Engineer: The target is a DUF982 domain-containing protein from Mesorhizobium.

Target sequence: MNCDRDGSRHSSSERITPLRRCCLRSQGVAVMRDEQFDIPVTIESERIGRPLAVTRTVQAASLLVDKWPDEKRGPKYRAALKAMMDAMEQRRAVGSARRAFAAAAKEADVFVREGRH

Starting nanobody, numbered sequentially along the chain: QVQLVESGGGLVQAGGSLRLSCAASGITVSDYLMAWYRQDPGKQRALVARISRRGRTDYDDSVKGRFTISRDNAKNTVHLQMNSLKPEDTAVYYCNAADFRRYLFYWGQGTQVTVSS

Predicted starting complex, target first:
Amino acid sequence: MNCDRDGSRHSSSERITPLRRCCLRSQGVAVMRDEQFDIPVTIESERIGRPLAVTRTVQAASLLVDKWPDEKRGPKYRAALKAMMDAMEQRRAVGSARRAFAAAAKEADVFVREGRH
Amino acid sequence: QVQLVESGGGLVQAGGSLRLSCAASGITVSDYLMAWYRQDPGKQRALVARISRRGRTDYDDSVKGRFTISRDNAKNTVHLQMNSLKPEDTAVYYCNAADFRRYLFYWGQGTQVTVSS
Repeated sequence: MNCDRDGSRHSSSERITPLRRCCLRSQGVAVMRDEQFDIPVTIESERIGRPLAVTRTVQAASLLVDKWPDEKRGPKYRAALKAMMDAMEQRRAVGSARRAFAAAAKEADVFVREGRH
Repeated sequence: QVQLVESGGGLVQAGGSLRLSCAASGITVSDYLMAWYRQDPGKQRALVARISRRGRTDYDDSVKGRFTISRDNAKNTVHLQMNSLKPEDTAVYYCNAADFRRYLFYWGQGTQVTVSS
């Protein structure tokens, strides 16, 4: 849902895209921007037993919220979650959020690498 | 349609307490990452507290030990107990739900908290 910022534009377009437009974009709903990282961050969980390449902002945020071990939620974890939420609201660069996520993975001792080999 | 309605704001003297409530309809609060944010005039919204689907809580450092987020599943409501209030806690407080499946944030309309010296 994303409406326009400005209903103004109309142009000819009356073409309405499915997500945008109207005054219905009041304060009730905003879109999470799921953007791809410039390079993947690969982590490895003992529970899964295989490396997992994390490549997108919503994926990273979901892992931090739902899958991160309690005893590993230190200062870098909190910074990474904040950075991902900010990036999903377009208030922070995706690369900066990715680096914060990588630091949280190192803090949790699940970091494997940044980039592809 | 999802609605989040905040209440419980008001004017209070420094050192006092307030309890904010967020009544939800159109979602079940225990199925979502729920949060309180606050916004000072001229600034962007900032996280105050968050509670996950499994009940884990996280707080901004400036409110740890003074604020407690909680959830009442029977009433489909999230609360923020705010103790030891300071003038810098003055802000509009917003309830938020994050829907990682639909890539949406849901926001309430906010409740004003004013803490006087």

Analyst: All structures and outcomes here come from computation, and none from laboratory measurement.

Engineer: The first change to the binder is L104->M in CDR3, where leucine rests against the target's strand residues V29 and V31. How does it do?

Analyst: Predicted affinity is lower, so the starting sequence remains the working design. Methionine keeps the contact with target V31 but loses V29. The branched leucine probably spans the two valines better than a flexible, unbranched chain can.

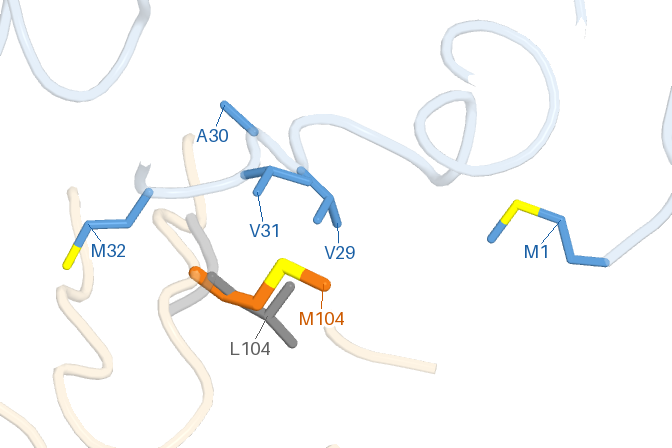
L104->M near target V29 and V31, with the old side chain in gray, the new one in orange and target residues in blue. Here and below, any dashes link polar atoms that lie close in one sampled model; some don't hold up in repeat predictions, and the text doesn't count them.

Engineer: What about L33->R with F100->M? L33 in CDR1 touches target V65, while F100 in CDR3 lies against target M32, A61, V65 and M85.

Analyst: That is a large predicted loss, so both changes are dropped. The binder can no longer be placed reliably on the target. Putting a charge beside a hydrophobic patch and removing an aromatic ring from it could both hurt, but their effects cannot be separated.

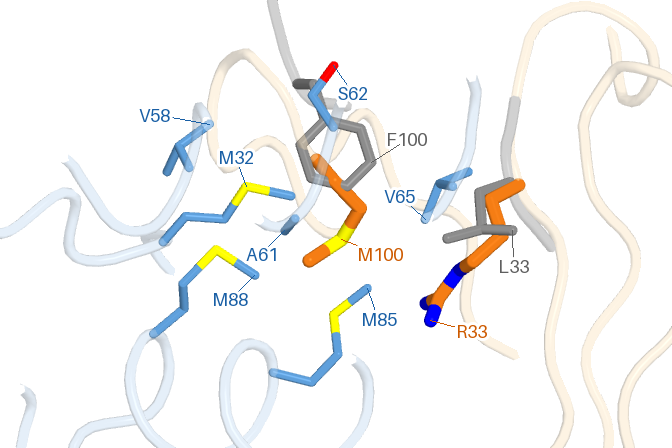
L33->R and F100->M overlaid on the earlier pose, near target M32, A61, V65 and M85.

Engineer: In CDR2, S52 has no stable partner and R53 forms a salt bridge with target D66. What happens with S52->N and R53->K?

Analyst: This variant outperforms the start in silico and becomes the working design. Lysine preserves the bridge to D66, and asparagine lightly brushes target V65 and R73. The slightly longer reach at 52 may help, though either change could account for the gain.

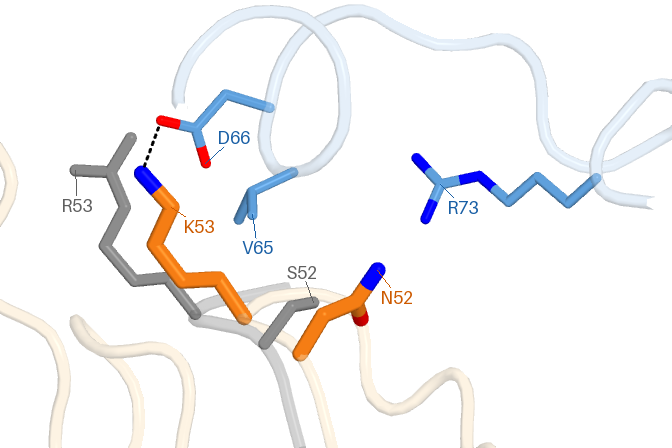
S52->N and R53->K beside target V65, D66 and R73.

Engineer: The binder's Y103 lies against target D34 and V58, and its backbone hydrogen-bonds to that of target M32. How does Y103->V compare?

Analyst: It is predicted to be damaging, so tyrosine stays. Valine keeps the backbone bond and touches target M32 and V58, but no longer reaches D34. A short, nonpolar side chain seems to have little to offer that acidic neighbor.

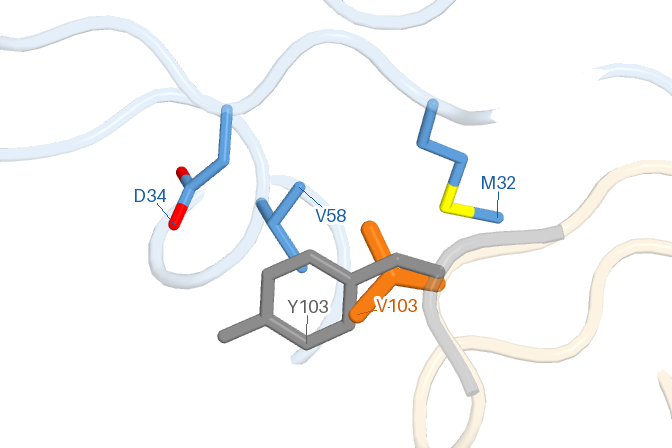
Y103->V with target M32, D34 and V58.

Engineer: Suppose F100->Q is combined with L104->M. In the working design, F100 contacts target M32, A61, S62 and V65, and L104 covers target V29 and V31.

Analyst: Predicted affinity is far lower, with no dependable binding arrangement, and neither change is kept. L104->M was already unfavorable alone. The larger drop here suggests that a polar amide is also a poor substitute for phenylalanine on this mostly hydrophobic surface.

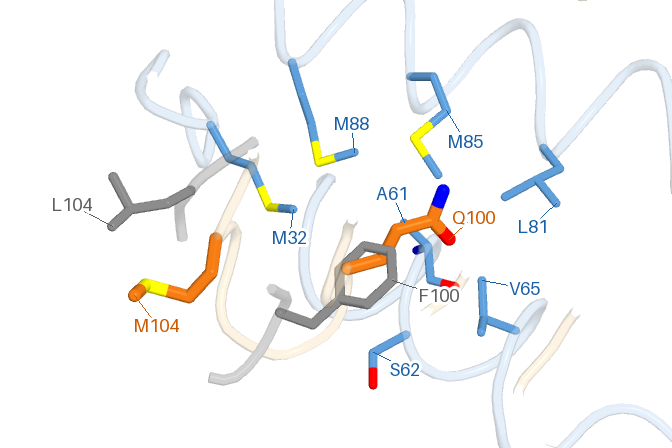
F100->Q and L104->M placed on the earlier pose, with target M32, A61, S62 and V65.

Engineer: And N52->R with R54->E? N52 just grazes target V65 and R73. The binder's R54 forms a salt bridge with target D70, but also sits near the positive R73.

Analyst: The pair underperforms badly in silico and is dropped. Its placement is too uncertain to read contacts from. Glutamate at 54 would plausibly repel target D70, while arginine at 52 would bring bulk and positive charge toward target R73.

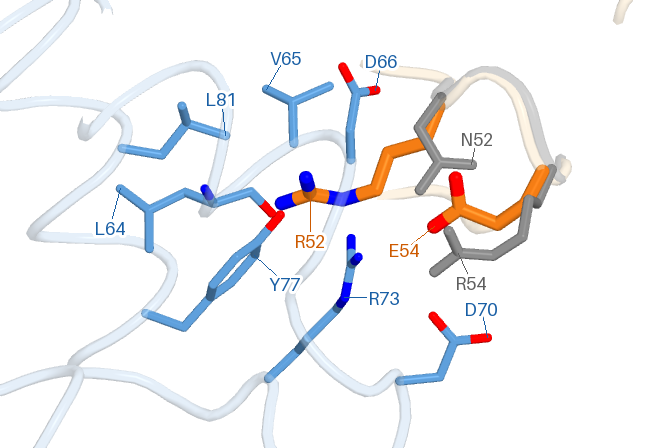
N52->R and R54->E superimposed on the earlier pose, near target V65, D70 and R73.

Engineer: What does L33->Y do by itself, replacing the leucine that touches target V65?

Analyst: It gives a large predicted loss, so leucine is retained. No trustworthy model of the complex emerges. My inference is that the space beside V65 suits a modest aliphatic group and cannot accommodate tyrosine, which would also fit the earlier variant carrying arginine here.

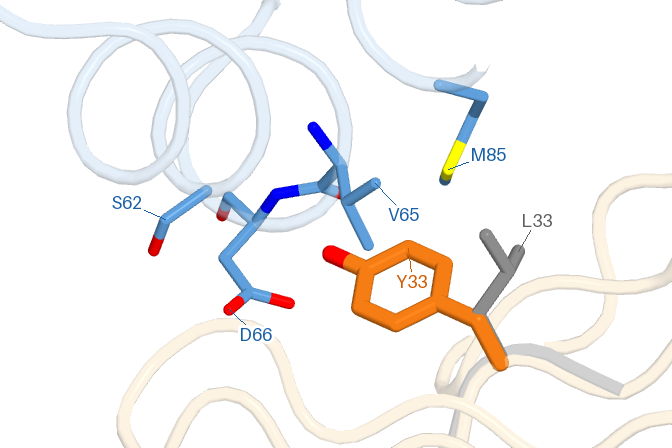
L33->Y overlaid on the earlier pose, with target S62, V65, D66 and M85.

Engineer: Next come N52->D and D99->E. Both old residues make only light contact, N52 with target V65 and R73, and D99 in CDR3 with target M32.

Analyst: Together they are predicted to be very damaging and are not adopted. D52 gains a salt bridge to target R73, but E99 lies near the negative charge of target D66. The binder shifts, and despite some new contacts, F100 loses target M32, Y103 loses its backbone bond to M32, and R56 stops resting on target D70. One added bridge apparently cannot offset that disruption, whichever change causes it.

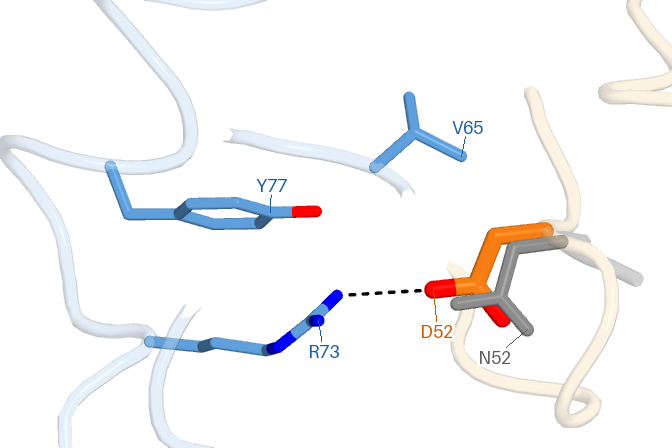
N52->D near target V65, R73 and Y77.

Engineer: How about Y103->K? The tyrosine still touches target D34 and V58 and pairs its backbone with target M32.

Analyst: Predicted affinity is higher, and K103 joins the working design. Lysine keeps the backbone bond, lies along target M32, D34 and V58, and adds a salt bridge to D34. The binder's F100 also picks up target V58. Lysine probably suits the site because its hydrocarbon stem supplies packing while its charged tip meets the aspartate that valine missed.

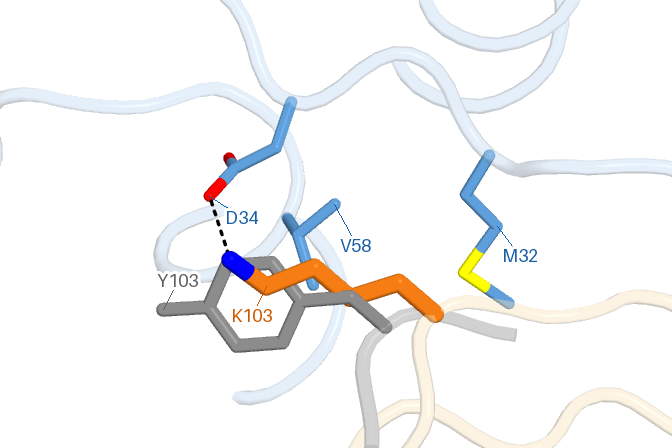
Y103->K beside target M32, D34 and V58.

Engineer: Consider D99->P with F100->Y. D99 only skims target M32, whereas F100 now nestles among target M32, V58, A61, S62, V65 and M85.

Analyst: The predicted loss is large, leaving the working design as it is. The variant has no credible docked position. Proline may distort CDR3, or the tyrosine hydroxyl may be hard to bury in that patch, but the pair does not tell us which.

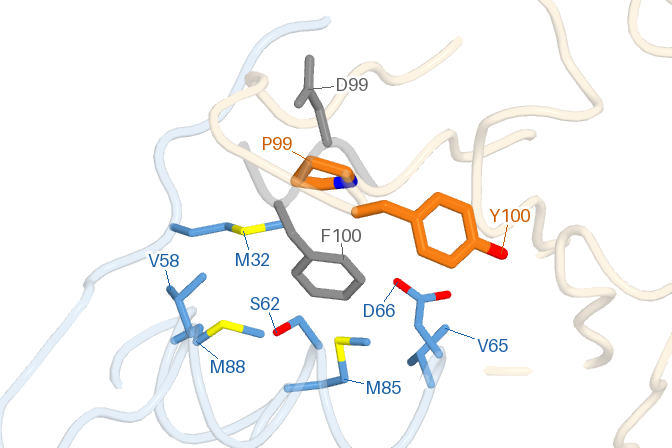
D99->P and F100->Y set on the earlier pose, near target M32, V58, V65 and M85.

Engineer: The binder's R56 lies against target D70 and R73, hydrogen-bonding to the D70 backbone with its charge close to R73. What does R56->H do?

Analyst: It is predicted to be tolerated, with no real gain, so arginine stays. Histidine touches both target residues and hydrogen-bonds to D70. The like-charge pairing disappears without evident benefit, suggesting that it costs little at this polar spot.

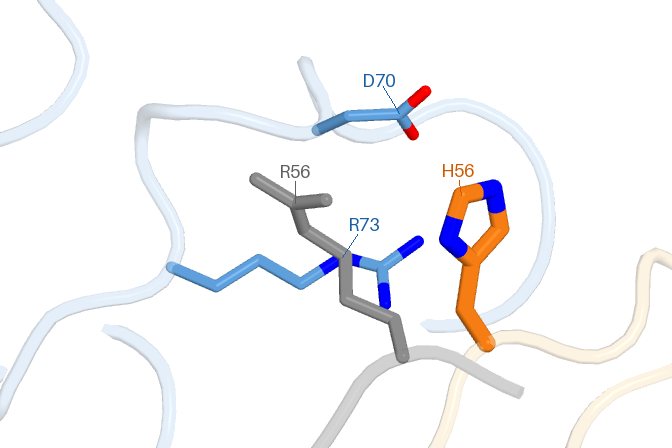
R56->H with target D70 and R73.

Engineer: What of F105->M? This CDR3 phenylalanine contacts target M32, M85, M88 and E89, and its backbone bonds to that of target A30.

Analyst: Methionine underperforms in silico and is not kept. The backbone bond and the contacts with target M32 and M85 survive, but those with M88 and E89 are lost. The broad ring likely bridges the target's strand and helix more fully, and a new contact between binder D58 and target R78 does not compensate.

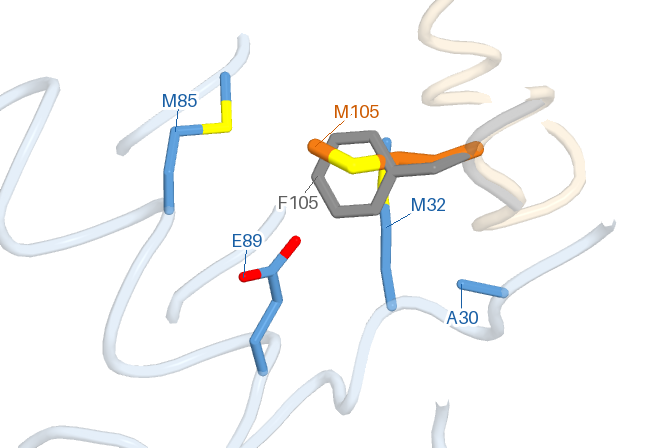
F105->M with the old binder overlaid on the new pose, near target A30, M32, M85 and E89.

Engineer: Now take N52->S and T57->I. In the current model, N52 hydrogen-bonds to the backbone of target V65, and T57 has no consistent partner.

Analyst: Predicted affinity is about the same, and the working design stands. Serine only grazes V65, and isoleucine finds no regular contact either. The binder's R54 loses its bridge to target D70, while like-charge encounters with target R73 and R78 also vanish. These effects may be small or may cancel.

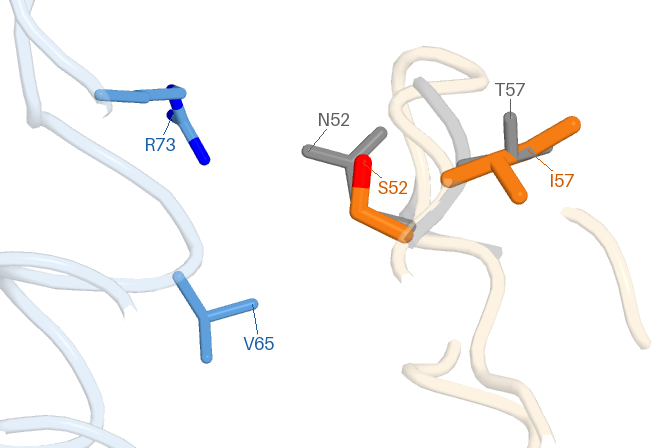
N52->S and T57->I with target V65 and R73.

Engineer: How do D99->Q and F105->D fare together? D99 brushes target M32, while F105 covers target M32, M85, M88 and E89 and pairs its backbone with target A30.

Analyst: Predicted affinity is much lower, and both are discarded. The model cannot settle on a position for the binder. Replacing a ring among three methionines with a small, charged group is a likely cause, although the change at 99 may contribute.

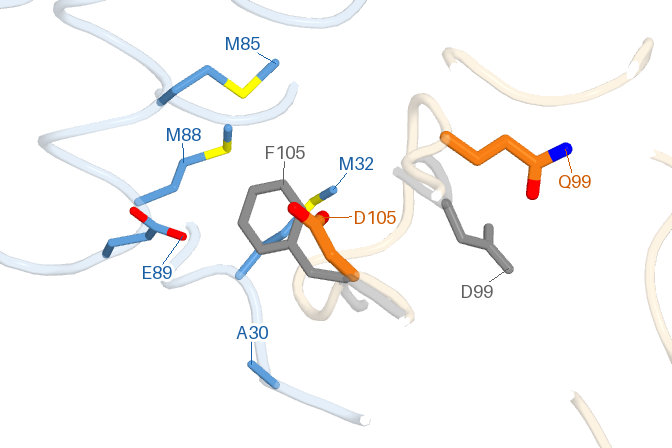
D99->Q and F105->D overlaid on the earlier pose, near target A30, M32, M85, M88 and E89.

Engineer: What follows from R54->K plus R56->S? R54 bridges to target D70 near target R47 and R73, and R56 leans on D70 and R73 while bonding to the D70 backbone.

Analyst: There is neither a predicted gain nor a loss, so both arginines remain. Lysine keeps the D70 bridge, serine makes only faint contact, and binder D58 meets target R78. Less positive charge near target R73 may balance the lost packing, and a long side chain at 56 looks dispensable.

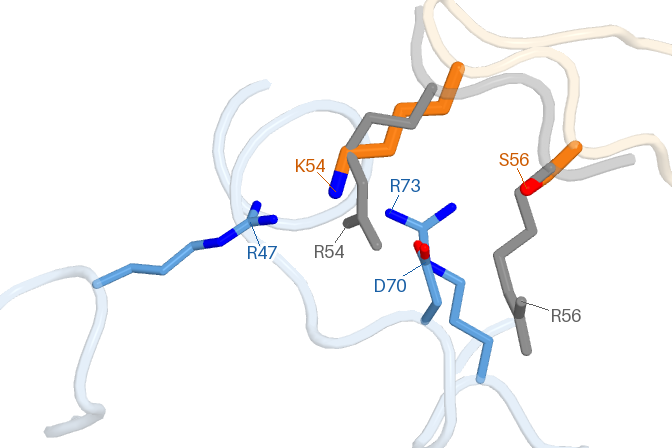
R54->K and R56->S with target R47, D70 and R73.

Engineer: In CDR1, Y32 makes no lasting contact with the target. What does Y32->V do?

Analyst: It is predicted to be advantageous, and V32 enters the working design. Valine has no stable target partner either. Elsewhere, binder R56 gains a salt bridge to target D70 and binder D58 a hydrogen bond to target Y77, while binder R54 loses its D70 bridge and its proximity to target R47 and R73. Direct contacts do not explain the gain, but the smaller residue may let CDR2 settle differently.

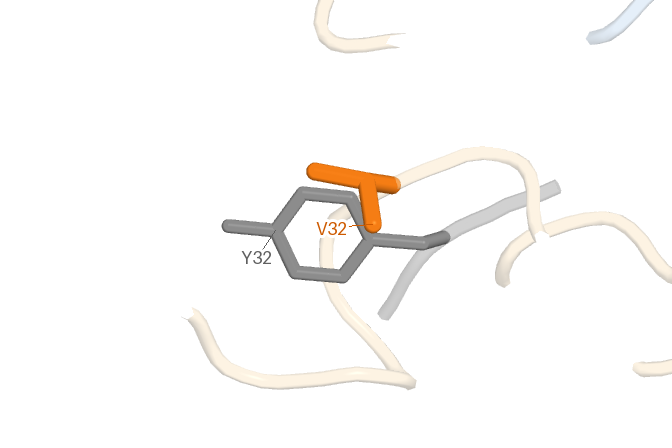
Y32->V, with no target residue close enough to be drawn.

Engineer: And A98->Y, replacing a CDR3 alanine that only just reaches target M32?

Analyst: That brings a predicted loss, so alanine stays. Tyrosine lies against target M32, M85 and M88 and hydrogen-bonds to E89. However, binder F100 and F105 both lose target M85, and K103 loses target V58. The new ring seems to compete for a surface that its neighbors already cover.

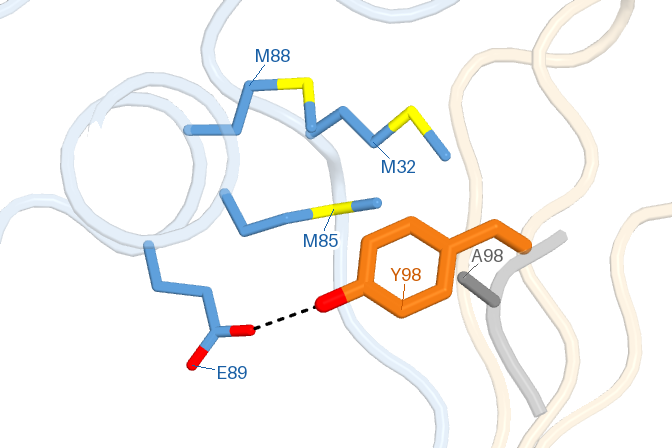
A98->Y beside target M32, M85, M88 and E89.

Engineer: What about K53->R with R56->K? K53 now rests against target D66, and R56 touches and bridges to target D70, close to target R73.

Analyst: The pair performs about equally in silico, leaving the working design unchanged. R53 bridges to D66, and K56 touches D70 and R73 without a salt bridge. Binder R54 regains its bridge to D70, again near R73, so these basic residues may be able to stand in for one another.

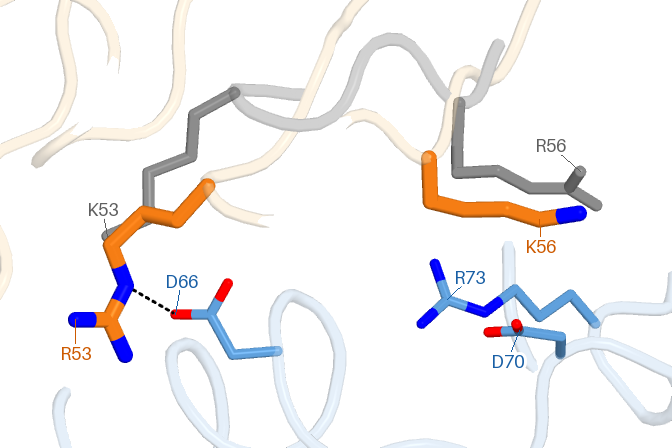
K53->R and R56->K with target D66, D70 and R73.

Engineer: K103 lies along target M32, D34 and V58, with a backbone bond to M32 and a salt bridge to D34. How does K103->W compare?

Analyst: It underperforms by a wide margin in silico, and lysine is retained. Tryptophan keeps the backbone bond and touches the same three residues, but cannot form the salt bridge. That supports a role for positive charge here, though the contacts may not explain the whole drop.

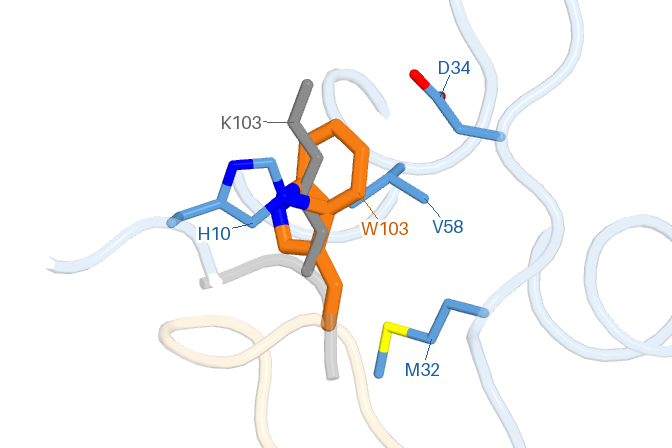
K103->W near target M32, D34 and V58.

Engineer: Which design is best overall?

Analyst: The working design carrying Y32->V, S52->N, R53->K and Y103->K. It far outperforms the start in silico, and its interface is modelled with confidence.

Final sequence: QVQLVESGGGLVQAGGSLRLSCAASGITVSDVLMAWYRQDPGKQRALVARINKRGRTDYDDSVKGRFTISRDNAKNTVHLQMNSLKPEDTAVYYCNAADFRRKLFYWGQGTQVTVSS

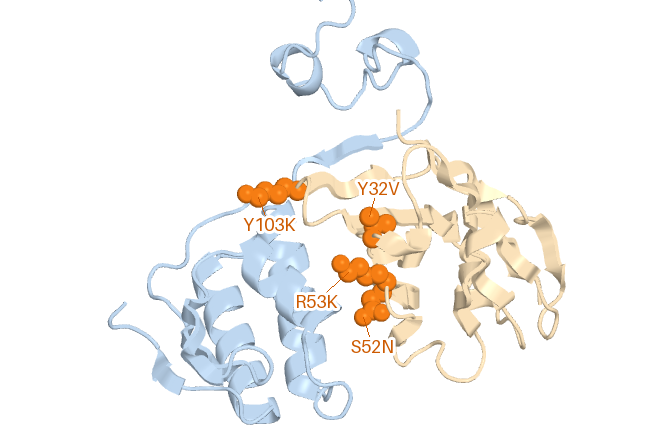
The whole final complex, with the target in pale blue, the binder in pale orange and the side chains that differ from the start as orange spheres.

Engineer: So what does this target want from a binder?

Analyst: The predictions favor backbone pairing of binder positions 103, 105 and 107 with target M32, A30 and G28, backed by close hydrophobic packing. That means phenylalanines at 100 and 105 around target M32 and M85, leucine at 104 across target V29 and V31, and leucine at 33 against target V65. At 103 they favor lysine, which both packs and reaches target D34, and at 32 valine over tyrosine, probably for indirect reasons.

CDR2 is more permissive, accepting several polar or basic substitutions in variants that keep positive charge near target D66 and D70. The predictions argue against bulky rings at 33 and 98, an uncharged residue at 103, and methionine at 104 or 105. Polar replacements for either phenylalanine, charges at 52, an acid at 54 and changes to D99 also look risky, though that evidence comes only from paired changes.